Student: The target is a PadR family transcriptional regulator from Actinomycetes.

Target sequence: MRERTFLILLALTPQARDGSGITRAVRELSGGAVSLRAATLYGELDRLTGCELIEVDREEAWRGRMRRYYRLDYHGAIELDRQSALRRRAAAMGGGAGAAMGGGLGAGGGSLWRILLRGLSH

Starting minibinder sequence: MRRRLSRRERRRRRRRRRRRERRFRRFLQKKMQPLLKKLAKQGVNDPSAKLLAMVDLNSEFVKENRREA

Modelled complex:
Amino acid sequence: MRERTFLILLALTPQARDGSGITRAVRELSGGAVSLRAATLYGELDRLTGCELIEVDREEAWRGRMRRYYRLDYHGAIELDRQSALRRRAAAMGGGAGAAMGGGLGAGGGSLWRILLRGLSH
Amino acid sequence: MRRRLSRRERRRRRRRRRRRERRFRRFLQKKMQPLLKKLAKQGVNDPSAKLLAMVDLNSEFVKENRREA
Repeated sequence: MRERTFLILLALTPQARDGSGITRAVRELSGGAVSLRAATLYGELDRLTGCELIEVDREEAWRGRMRRYYRLDYHGAIELDRQSALRRRAAAMGGGAGAAMGGGLGAGGGSLWRILLRGLSH
Repeated sequence: MRRRLSRRERRRRRRRRRRRERRFRRFLQKKMQPLLKKLAKQGVNDPSAKLLAMVDLNSEFVKENRREA
């Protein structure tokens, strides 16, 4: 799972969001490192909907345009947990030298969240 | 031999599944929103700390939901 996909799912855990809301939340969660272009965002939203990880919550007509809100699906929360567990296991196996096992606060916390966001590309 | 589900049985299964999914979503939101408010009130605006707290809460909820299923 790509970093941007992980962040999209996480951004939907507190509430349903429309496309601009997701972009804003992803940017905030990544500390400004991830800025989704519209084409990339909606391509991912379509894929995630087809995989049943998210679903359309509602649609609103606003100023002649359609605003579509997405919500996290039950399977999306499960997949998010699975991805988090895989990344923690990789860190525990010594993939990050000196990575803390005890909670990831402080300097070690920064390394852990980068591992969680990047994922294993293999 | 596999047993075919009737239309009535298929409708009941869909309704039960959707109720469970709505309950799960509501409970996750009810825990996640106060977490974010608490972090803001404590002045925790570090994206890494917020992200990890959200990941941990989601994991806890997934584990609880599996026990209820």

All structures and binding effects here are computed estimates, with no experimental test behind them.

What happens when the binder's arginine 25 changes to methionine?

Tutor: Predicted binding is much stronger, and this becomes the baseline. Arg25, in the binder's first helix, lies against the target's Arg71, pairing positive with positive. Met25 instead packs against the target's Leu72, Asp73, Tyr74 and Ala77. A flexible, uncharged chain probably fits this patch better and relieves repulsion, although binder Arg22 now approaches Arg71.

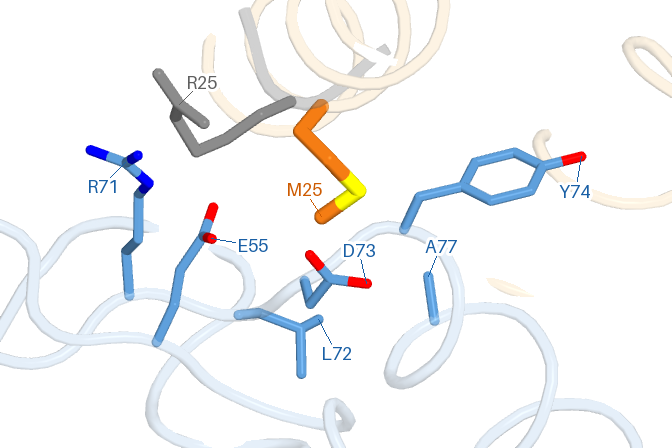
Arginine 25 to methionine near target Arg71, Leu72, Asp73, Tyr74 and Ala77, with the old side chain gray, the new one orange and target residues blue. In every panel, a dashed line is a polar contact in that particular model; the discussion ignores those that don't recur across predictions.

Student: What about glutamate 21 to alanine, one turn earlier?

Tutor: Predicted affinity decreases, so Glu21 stays. Both side chains touch the target's Tyr74, but alanine offers the ring less surface. Binder Asn65 also loses its hydrogen bond to Tyr74, and a new salt bridge from binder Lys50 to target Glu28 apparently does not compensate.

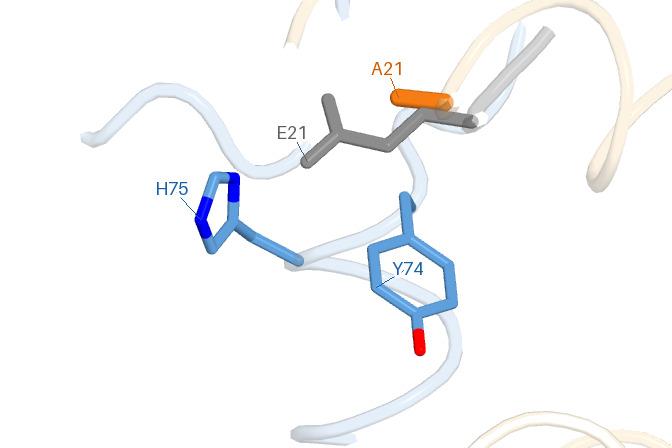
Glutamate 21 to alanine beside target Tyr74 and His75.

Student: In the second helix, how does valine 55 to glutamate fare?

Tutor: Predicted binding is about the same, and valine stays. Val55 rests on the target's Phe6 and Leu10. As the pose shifts, glutamate keeps those contacts and hydrogen bonds to target Ser84. That bond may offset the cost of placing a charge beside hydrophobic residues.

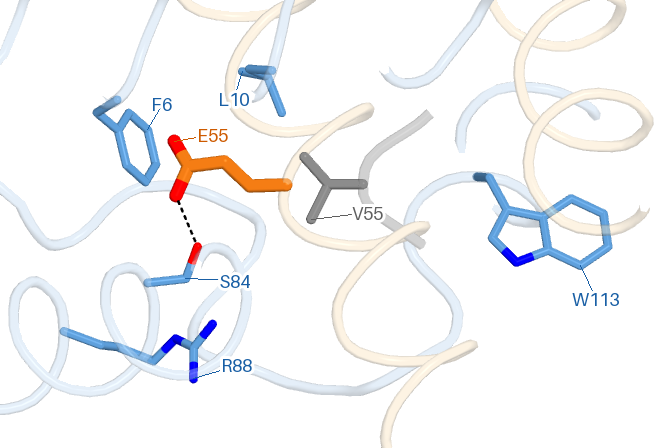
Valine 55 to glutamate near target Phe6, Leu10 and Ser84.

Student: Suppose a round combines glutamate 21 to tyrosine, leucine 51 to tryptophan, asparagine 58 to aspartate and serine 59 to asparagine.

Tutor: It is far inferior by the score and is set aside. In the baseline, these positions contact the target's Tyr74, Leu10, Ala77 and Asp81, respectively. The variant has no reliable modeled placement, so its contacts are unknown. Tryptophan might crowd Leu10, and aspartate cannot normally donate a hydrogen bond to Ala77's backbone as asparagine can.

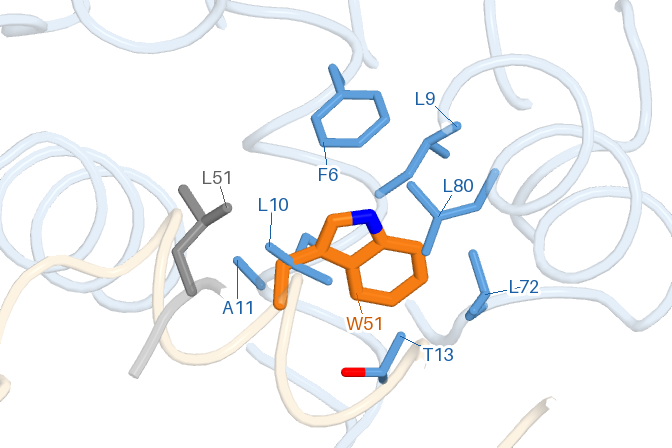
Leucine 51 to tryptophan, overlaid on the baseline pose near target Phe6, Leu10 and Leu80.

Student: And asparagine 65 to histidine?

Tutor: Predicted affinity holds steady, as does the baseline. Both residues, late in the second helix, lie against the target's Tyr74 and hydrogen bond to it. Histidine's polar ring seems to do the amide's job equally well.

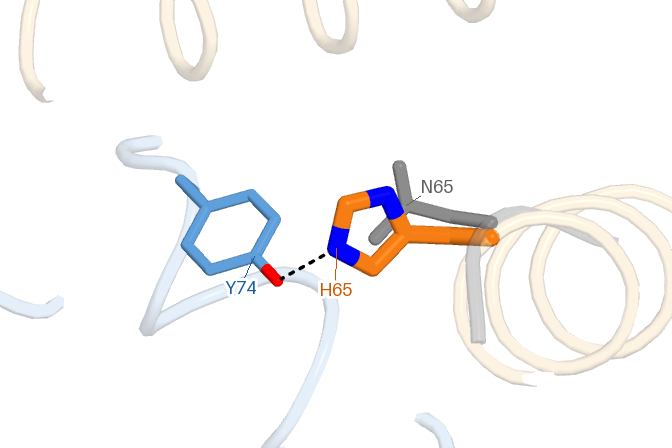
Asparagine 65 to histidine beside target Tyr74.

Student: What comes of arginine 18 to proline, glutamine 29 to methionine, serine 48 to methionine and asparagine 58 to proline?

Tutor: Predicted binding is far weaker, and none is kept. Binder Arg18 forms salt bridges with target Glu55 and Asp73, Gln29 touches target Pro14, and Asn58 bonds to the backbone of target Ala77; Ser48 has no lasting partner. The variant's position is uncertain. Prolines remove those polar groups and could disrupt both helices, though their share of the loss is unknown.

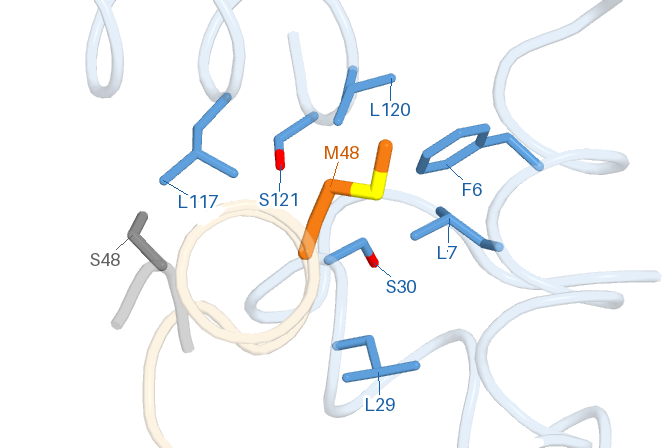
Serine 48 to methionine, overlaid on the baseline pose near target Phe6, Leu7 and Leu29.

Student: How about glutamate 21 to lysine, methionine 25 to arginine, leucine 51 to glutamine and leucine 52 to alanine?

Tutor: Predicted affinity falls sharply, so the baseline stands. Lys21 gains a salt bridge to target Asp73, Gln51 keeps the contact with target Leu10 while bonding to target Leu29's backbone, and position 52 still has no stable contact. However, the pose moves, binder Asp56 loses target Arg88, and Arg25 again faces target Arg71. That reversal of the first round plausibly contributes.

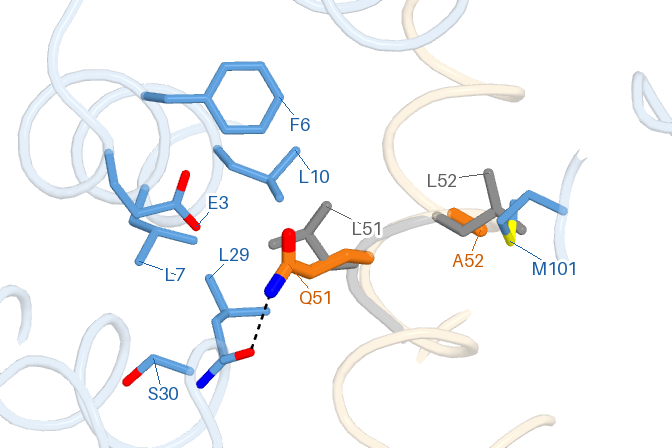
Leucine 51 to glutamine and leucine 52 to alanine near target Leu10 and Leu29, with the old binder overlaid on the new pose.

Student: What if we take leucine 36 to phenylalanine, leucine 51 to lysine, valine 55 to glutamate and asparagine 65 to lysine?

Tutor: The design is greatly inferior by the score and is dropped. The original residues cover the target's Pro14, Leu10, Phe6 and Tyr74, but the model cannot place their replacements dependably. Glu55 is tolerated alone; adding Lys51 may put too much charge against Leu10, though the other changes could matter too.

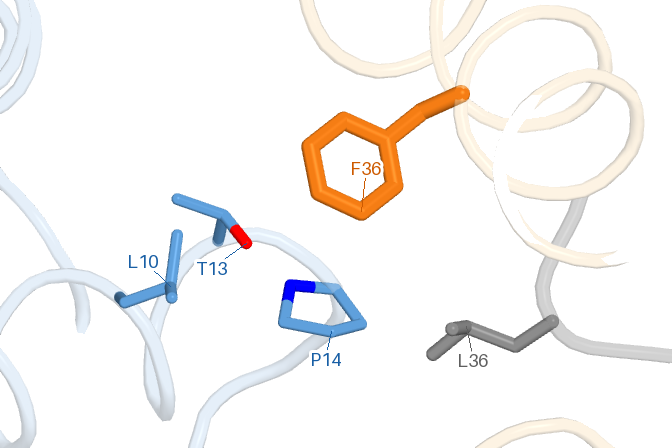
Leucine 36 to phenylalanine, overlaid on the baseline pose near target Leu10, Thr13 and Pro14.

Student: What does leucine 28 to valine do?

Tutor: Predicted binding becomes much weaker, so leucine remains. Leu28, in the first helix, only grazes the target's Thr13 and Ala77. Val28 meets target Pro14 in a shifted pose, where binder Phe24 loses target Tyr74, Met25 loses target Leu72, and Glu21 approaches the target's acidic Glu55 and Asp73. Valine is shorter and less suited to helices, so leucine may matter by positioning its neighbors.

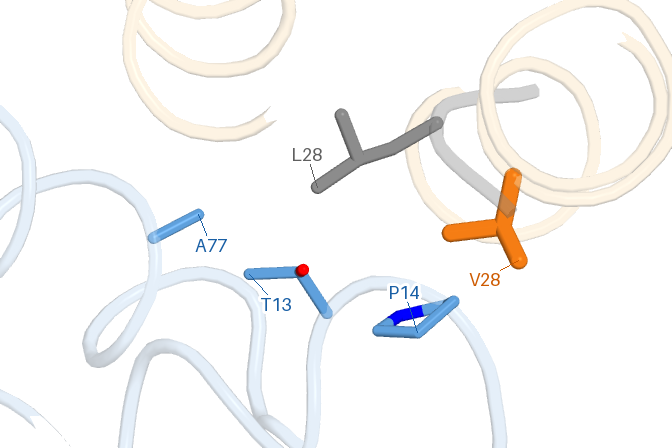
Leucine 28 to valine near target Thr13, Pro14 and Ala77.

Student: Consider glutamine 33 to arginine, leucine 52 to glutamate, asparagine 65 to histidine and alanine 69 to glutamine.

Tutor: Predicted affinity increases, and all four enter the baseline. Like Gln33, Arg33 lies against the target's Pro14 and bonds to its backbone. His65 preserves the interactions with target Tyr74, while positions 52 and 69 have no consistent partner before or after. These contacts do not explain the gain, and His65 alone makes no clear difference.

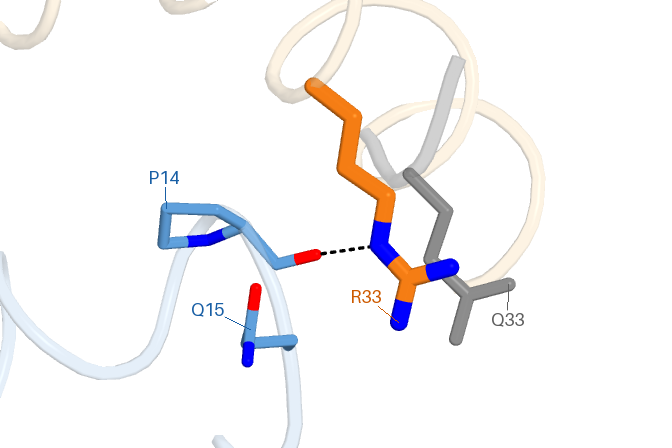
Glutamine 33 to arginine beside target Pro14 and Gln15.

Student: From there, what about methionine 25 to phenylalanine, glutamine 29 to leucine, serine 48 to leucine and glutamate 52 to serine?

Tutor: Predicted binding is considerably weaker, and the baseline is retained. Met25 covers the patch around target Tyr74 and Gln29 touches target Pro14, while positions 48 and 52 lack regular contacts. No trustworthy arrangement emerges for the variant. A rigid ring may fit less readily than methionine, but this round cannot isolate that.

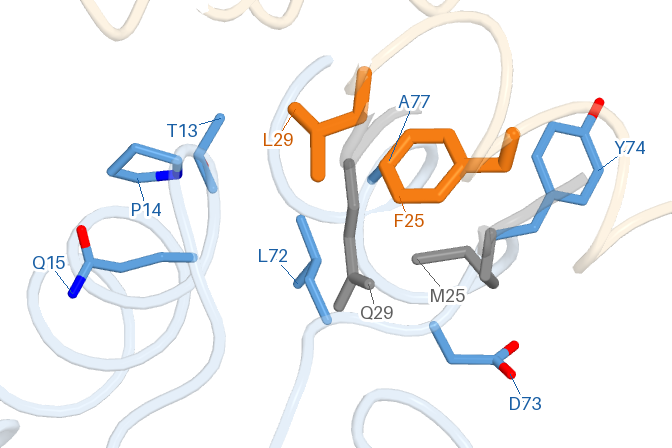
Methionine 25 to phenylalanine and glutamine 29 to leucine near target Pro14, Leu72 and Tyr74.

Student: And phenylalanine 27 to leucine, glutamine 29 to asparagine, alanine 49 to threonine and alanine 53 to leucine?

Tutor: Predicted affinity is essentially unchanged, so nothing carries forward. Asn29 keeps the contact with target Pro14 and adds a hydrogen bond to target Thr13's backbone. Leu53 newly reaches target Trp113, while positions 27 and 49 stay unengaged. Binder Lys50 loses target Leu29, so gains and losses may cancel.

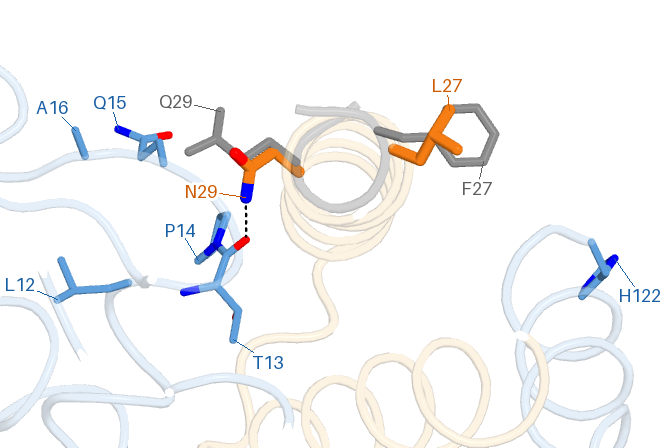
Glutamine 29 to asparagine and phenylalanine 27 to leucine near target Thr13, Pro14 and Gln15.

Student: How do glutamate 21 to valine, leucine 39 to isoleucine, alanine 49 to serine and valine 62 to alanine perform?

Tutor: They are far inferior by the score and are discarded. Glu21 normally rests on target Tyr74, and Val62 on target Ile78 and Asp81; the other two lack stable contacts. Shortening both contacting side chains could loosen the packing, but the variant's placement is too doubtful to tell.

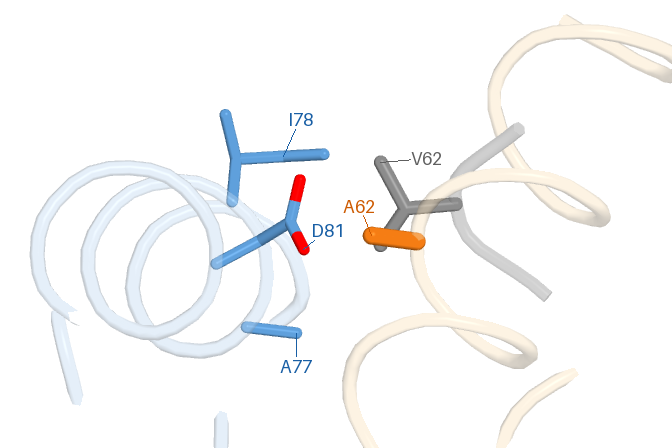
Valine 62 to alanine near target Ala77, Ile78 and Asp81.

Student: What about arginine 3 to glutamate?

Tutor: Predicted binding is comparable, and Arg3 stays. Neither residue in this loop near the binder's start holds onto the target, which probably explains why reversing the charge matters so little.

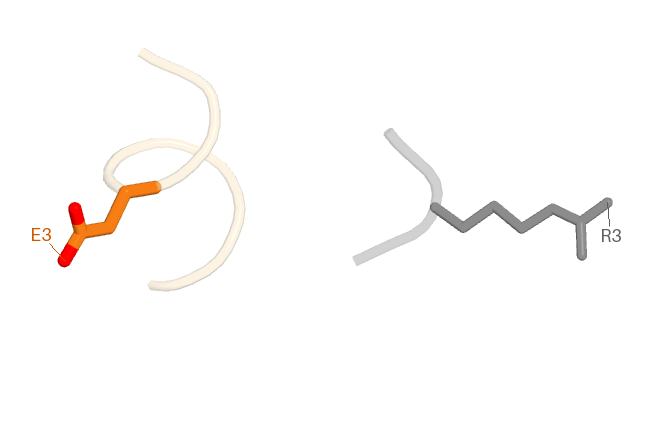
Arginine 3 to glutamate, with the old binder overlaid on the new pose and no target residue close enough to draw.

Student: Suppose we combine glutamate 21 to tryptophan, methionine 25 to tyrosine, methionine 32 to tyrosine and glutamate 64 to histidine.

Tutor: Predicted affinity drops steeply, leaving the baseline in place. The pose changes: Trp21 takes over target Asp73, Tyr74 and Ala77, while Tyr25 bonds to the backbones of target Leu12 and Thr13. Tyr32 leaves target Thr13 and Pro14 for Leu117, Leu120 and Ser121, and position 64 remains unengaged. Binder Phe24, Arg33 and Val55 lose packing, suggesting that the bulky rings gain contacts at the expense of overall fit.

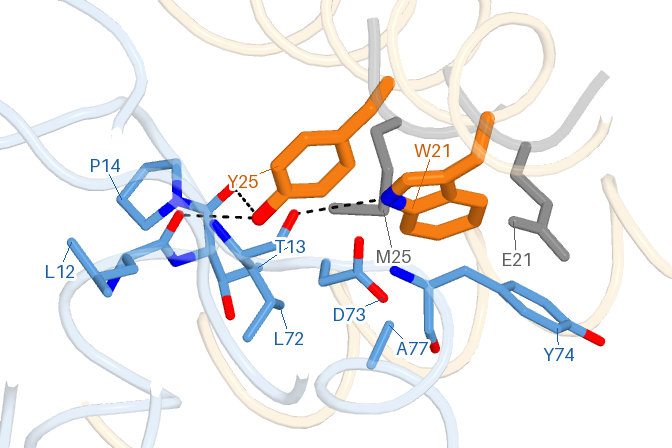
Methionine 25 to tyrosine and glutamate 21 to tryptophan near target Thr13, Leu72, Tyr74 and Ala77.

Student: What happens with valine 44 to isoleucine?

Tutor: Predicted binding stays level, so valine is kept. Val44, in the loop between the helices, has no persistent contact. The longer isoleucine just brushes target Leu116, and binder Lys38 meets target Leu120, but these additions appear too marginal to matter.

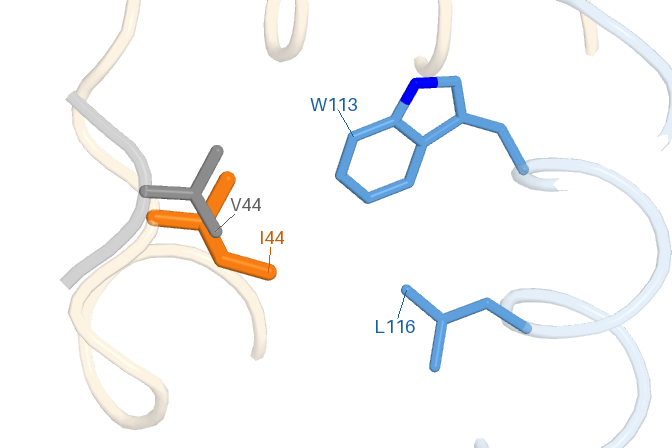
Valine 44 to isoleucine near target Trp113 and Leu116.

Student: How does glutamate 21 to alanine fare on the current baseline?

Tutor: Predicted affinity decreases again, and Glu21 remains. Alanine still touches target Tyr74, but binder Arg18 loses its salt bridge to target Asp73, while the second helix gains packing. The indirect losses differ between the two alanine rounds, so reduced coverage of Tyr74 is a plausible shared cause.

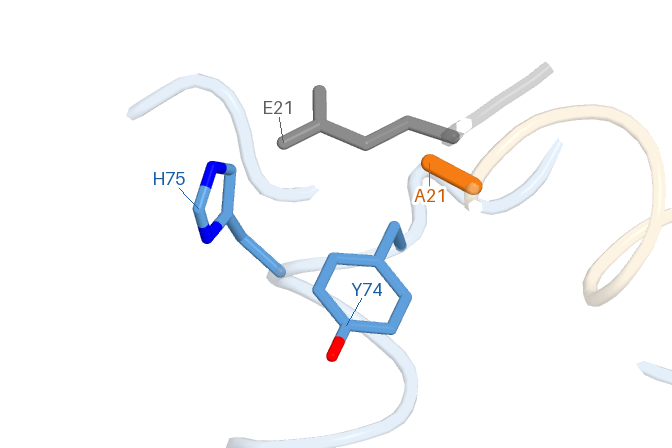
Glutamate 21 to alanine beside target Tyr74 and His75.

Student: And leucine 51 to valine?

Tutor: Predicted binding is much the same, and leucine stays. Val51 keeps the contact with target Leu10 and also touches target Leu29. Either aliphatic side chain seems to suit this hydrophobic surface.

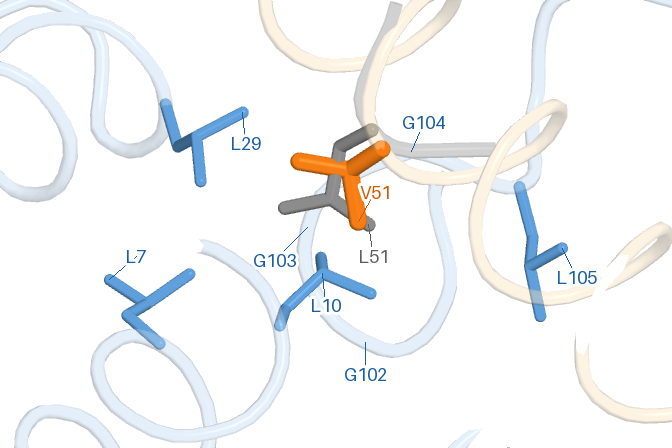
Leucine 51 to valine near target Leu7, Leu10 and Leu29.

Student: What about methionine 25 to arginine, phenylalanine 27 to lysine, glutamate 52 to serine and leucine 57 to valine?

Tutor: Predicted binding is weaker, so these are left out. Arg25 gives up methionine's patch and returns beside target Arg71. Binder Glu21 nears target Glu55 and Asp73, and Arg18 loses its bridge to Asp73. Ser52 only skims target Gly119, and positions 27 and 57 remain unengaged. Given the first round, Arg25 is the likeliest cause.

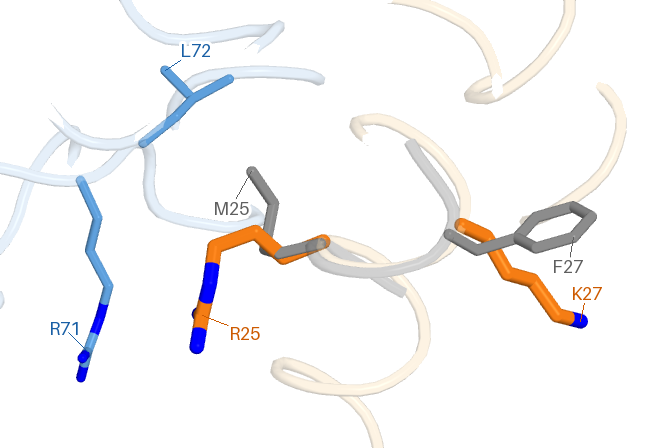
Methionine 25 to arginine and phenylalanine 27 to lysine near target Arg71 and Leu72, with the old binder overlaid on the new pose.

Student: Which design is best overall?

Tutor: The one carrying Met25, Arg33, Glu52, His65 and Gln69. Its predicted binding is much stronger than the starting design's, and its interface is modeled with confidence.

Final sequence: MRRRLSRRERRRRRRRRRRRERRFMRFLQKKMRPLLKKLAKQGVNDPSAKLEAMVDLNSEFVKEHRREQ

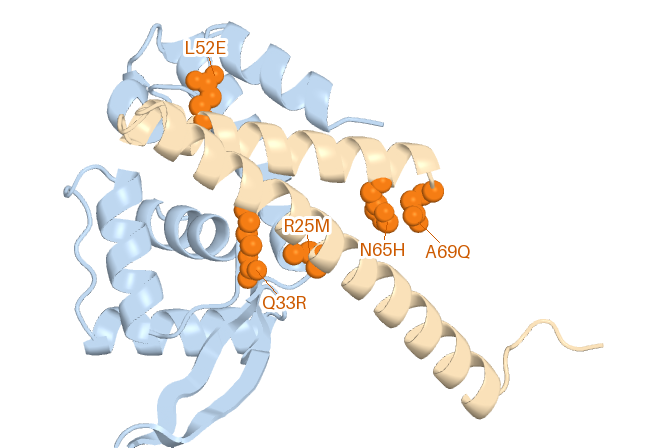
The final complex, with the target pale blue, the binder pale orange and side chains that differ from the start as orange spheres.

Student: What does this target want from a binder?

Tutor: The predictions most clearly favor flexible, uncharged methionine at binder position 25, against target Leu72, Asp73, Tyr74 and Ala77. Nearby, they prefer glutamate to alanine at 21 and leucine to valine at 28. Leucine or valine suits 51, against target Leu10; 55 accepts valine or glutamate; and 65 accepts asparagine or histidine, bonding to target Tyr74.

Other modeled contacts are not tested individually. Binder Gln29, Met32, Arg33 and Leu36 surround target Pro14, Met54 covers target Leu10, and Val62 meets target Ile78. Polar links join binder Arg18 to target Glu55 and Asp73, Asp56 to Arg88, Asn58 to Ala77's backbone, and Ser59 and Arg66 to Asp81.

The predictions argue against arginine at 25, beside target Arg71. More tentatively, since these changes come in groups, they disfavor prolines within the helices, bulky rings at 21 and 25, and tryptophan, lysine or glutamine at 51.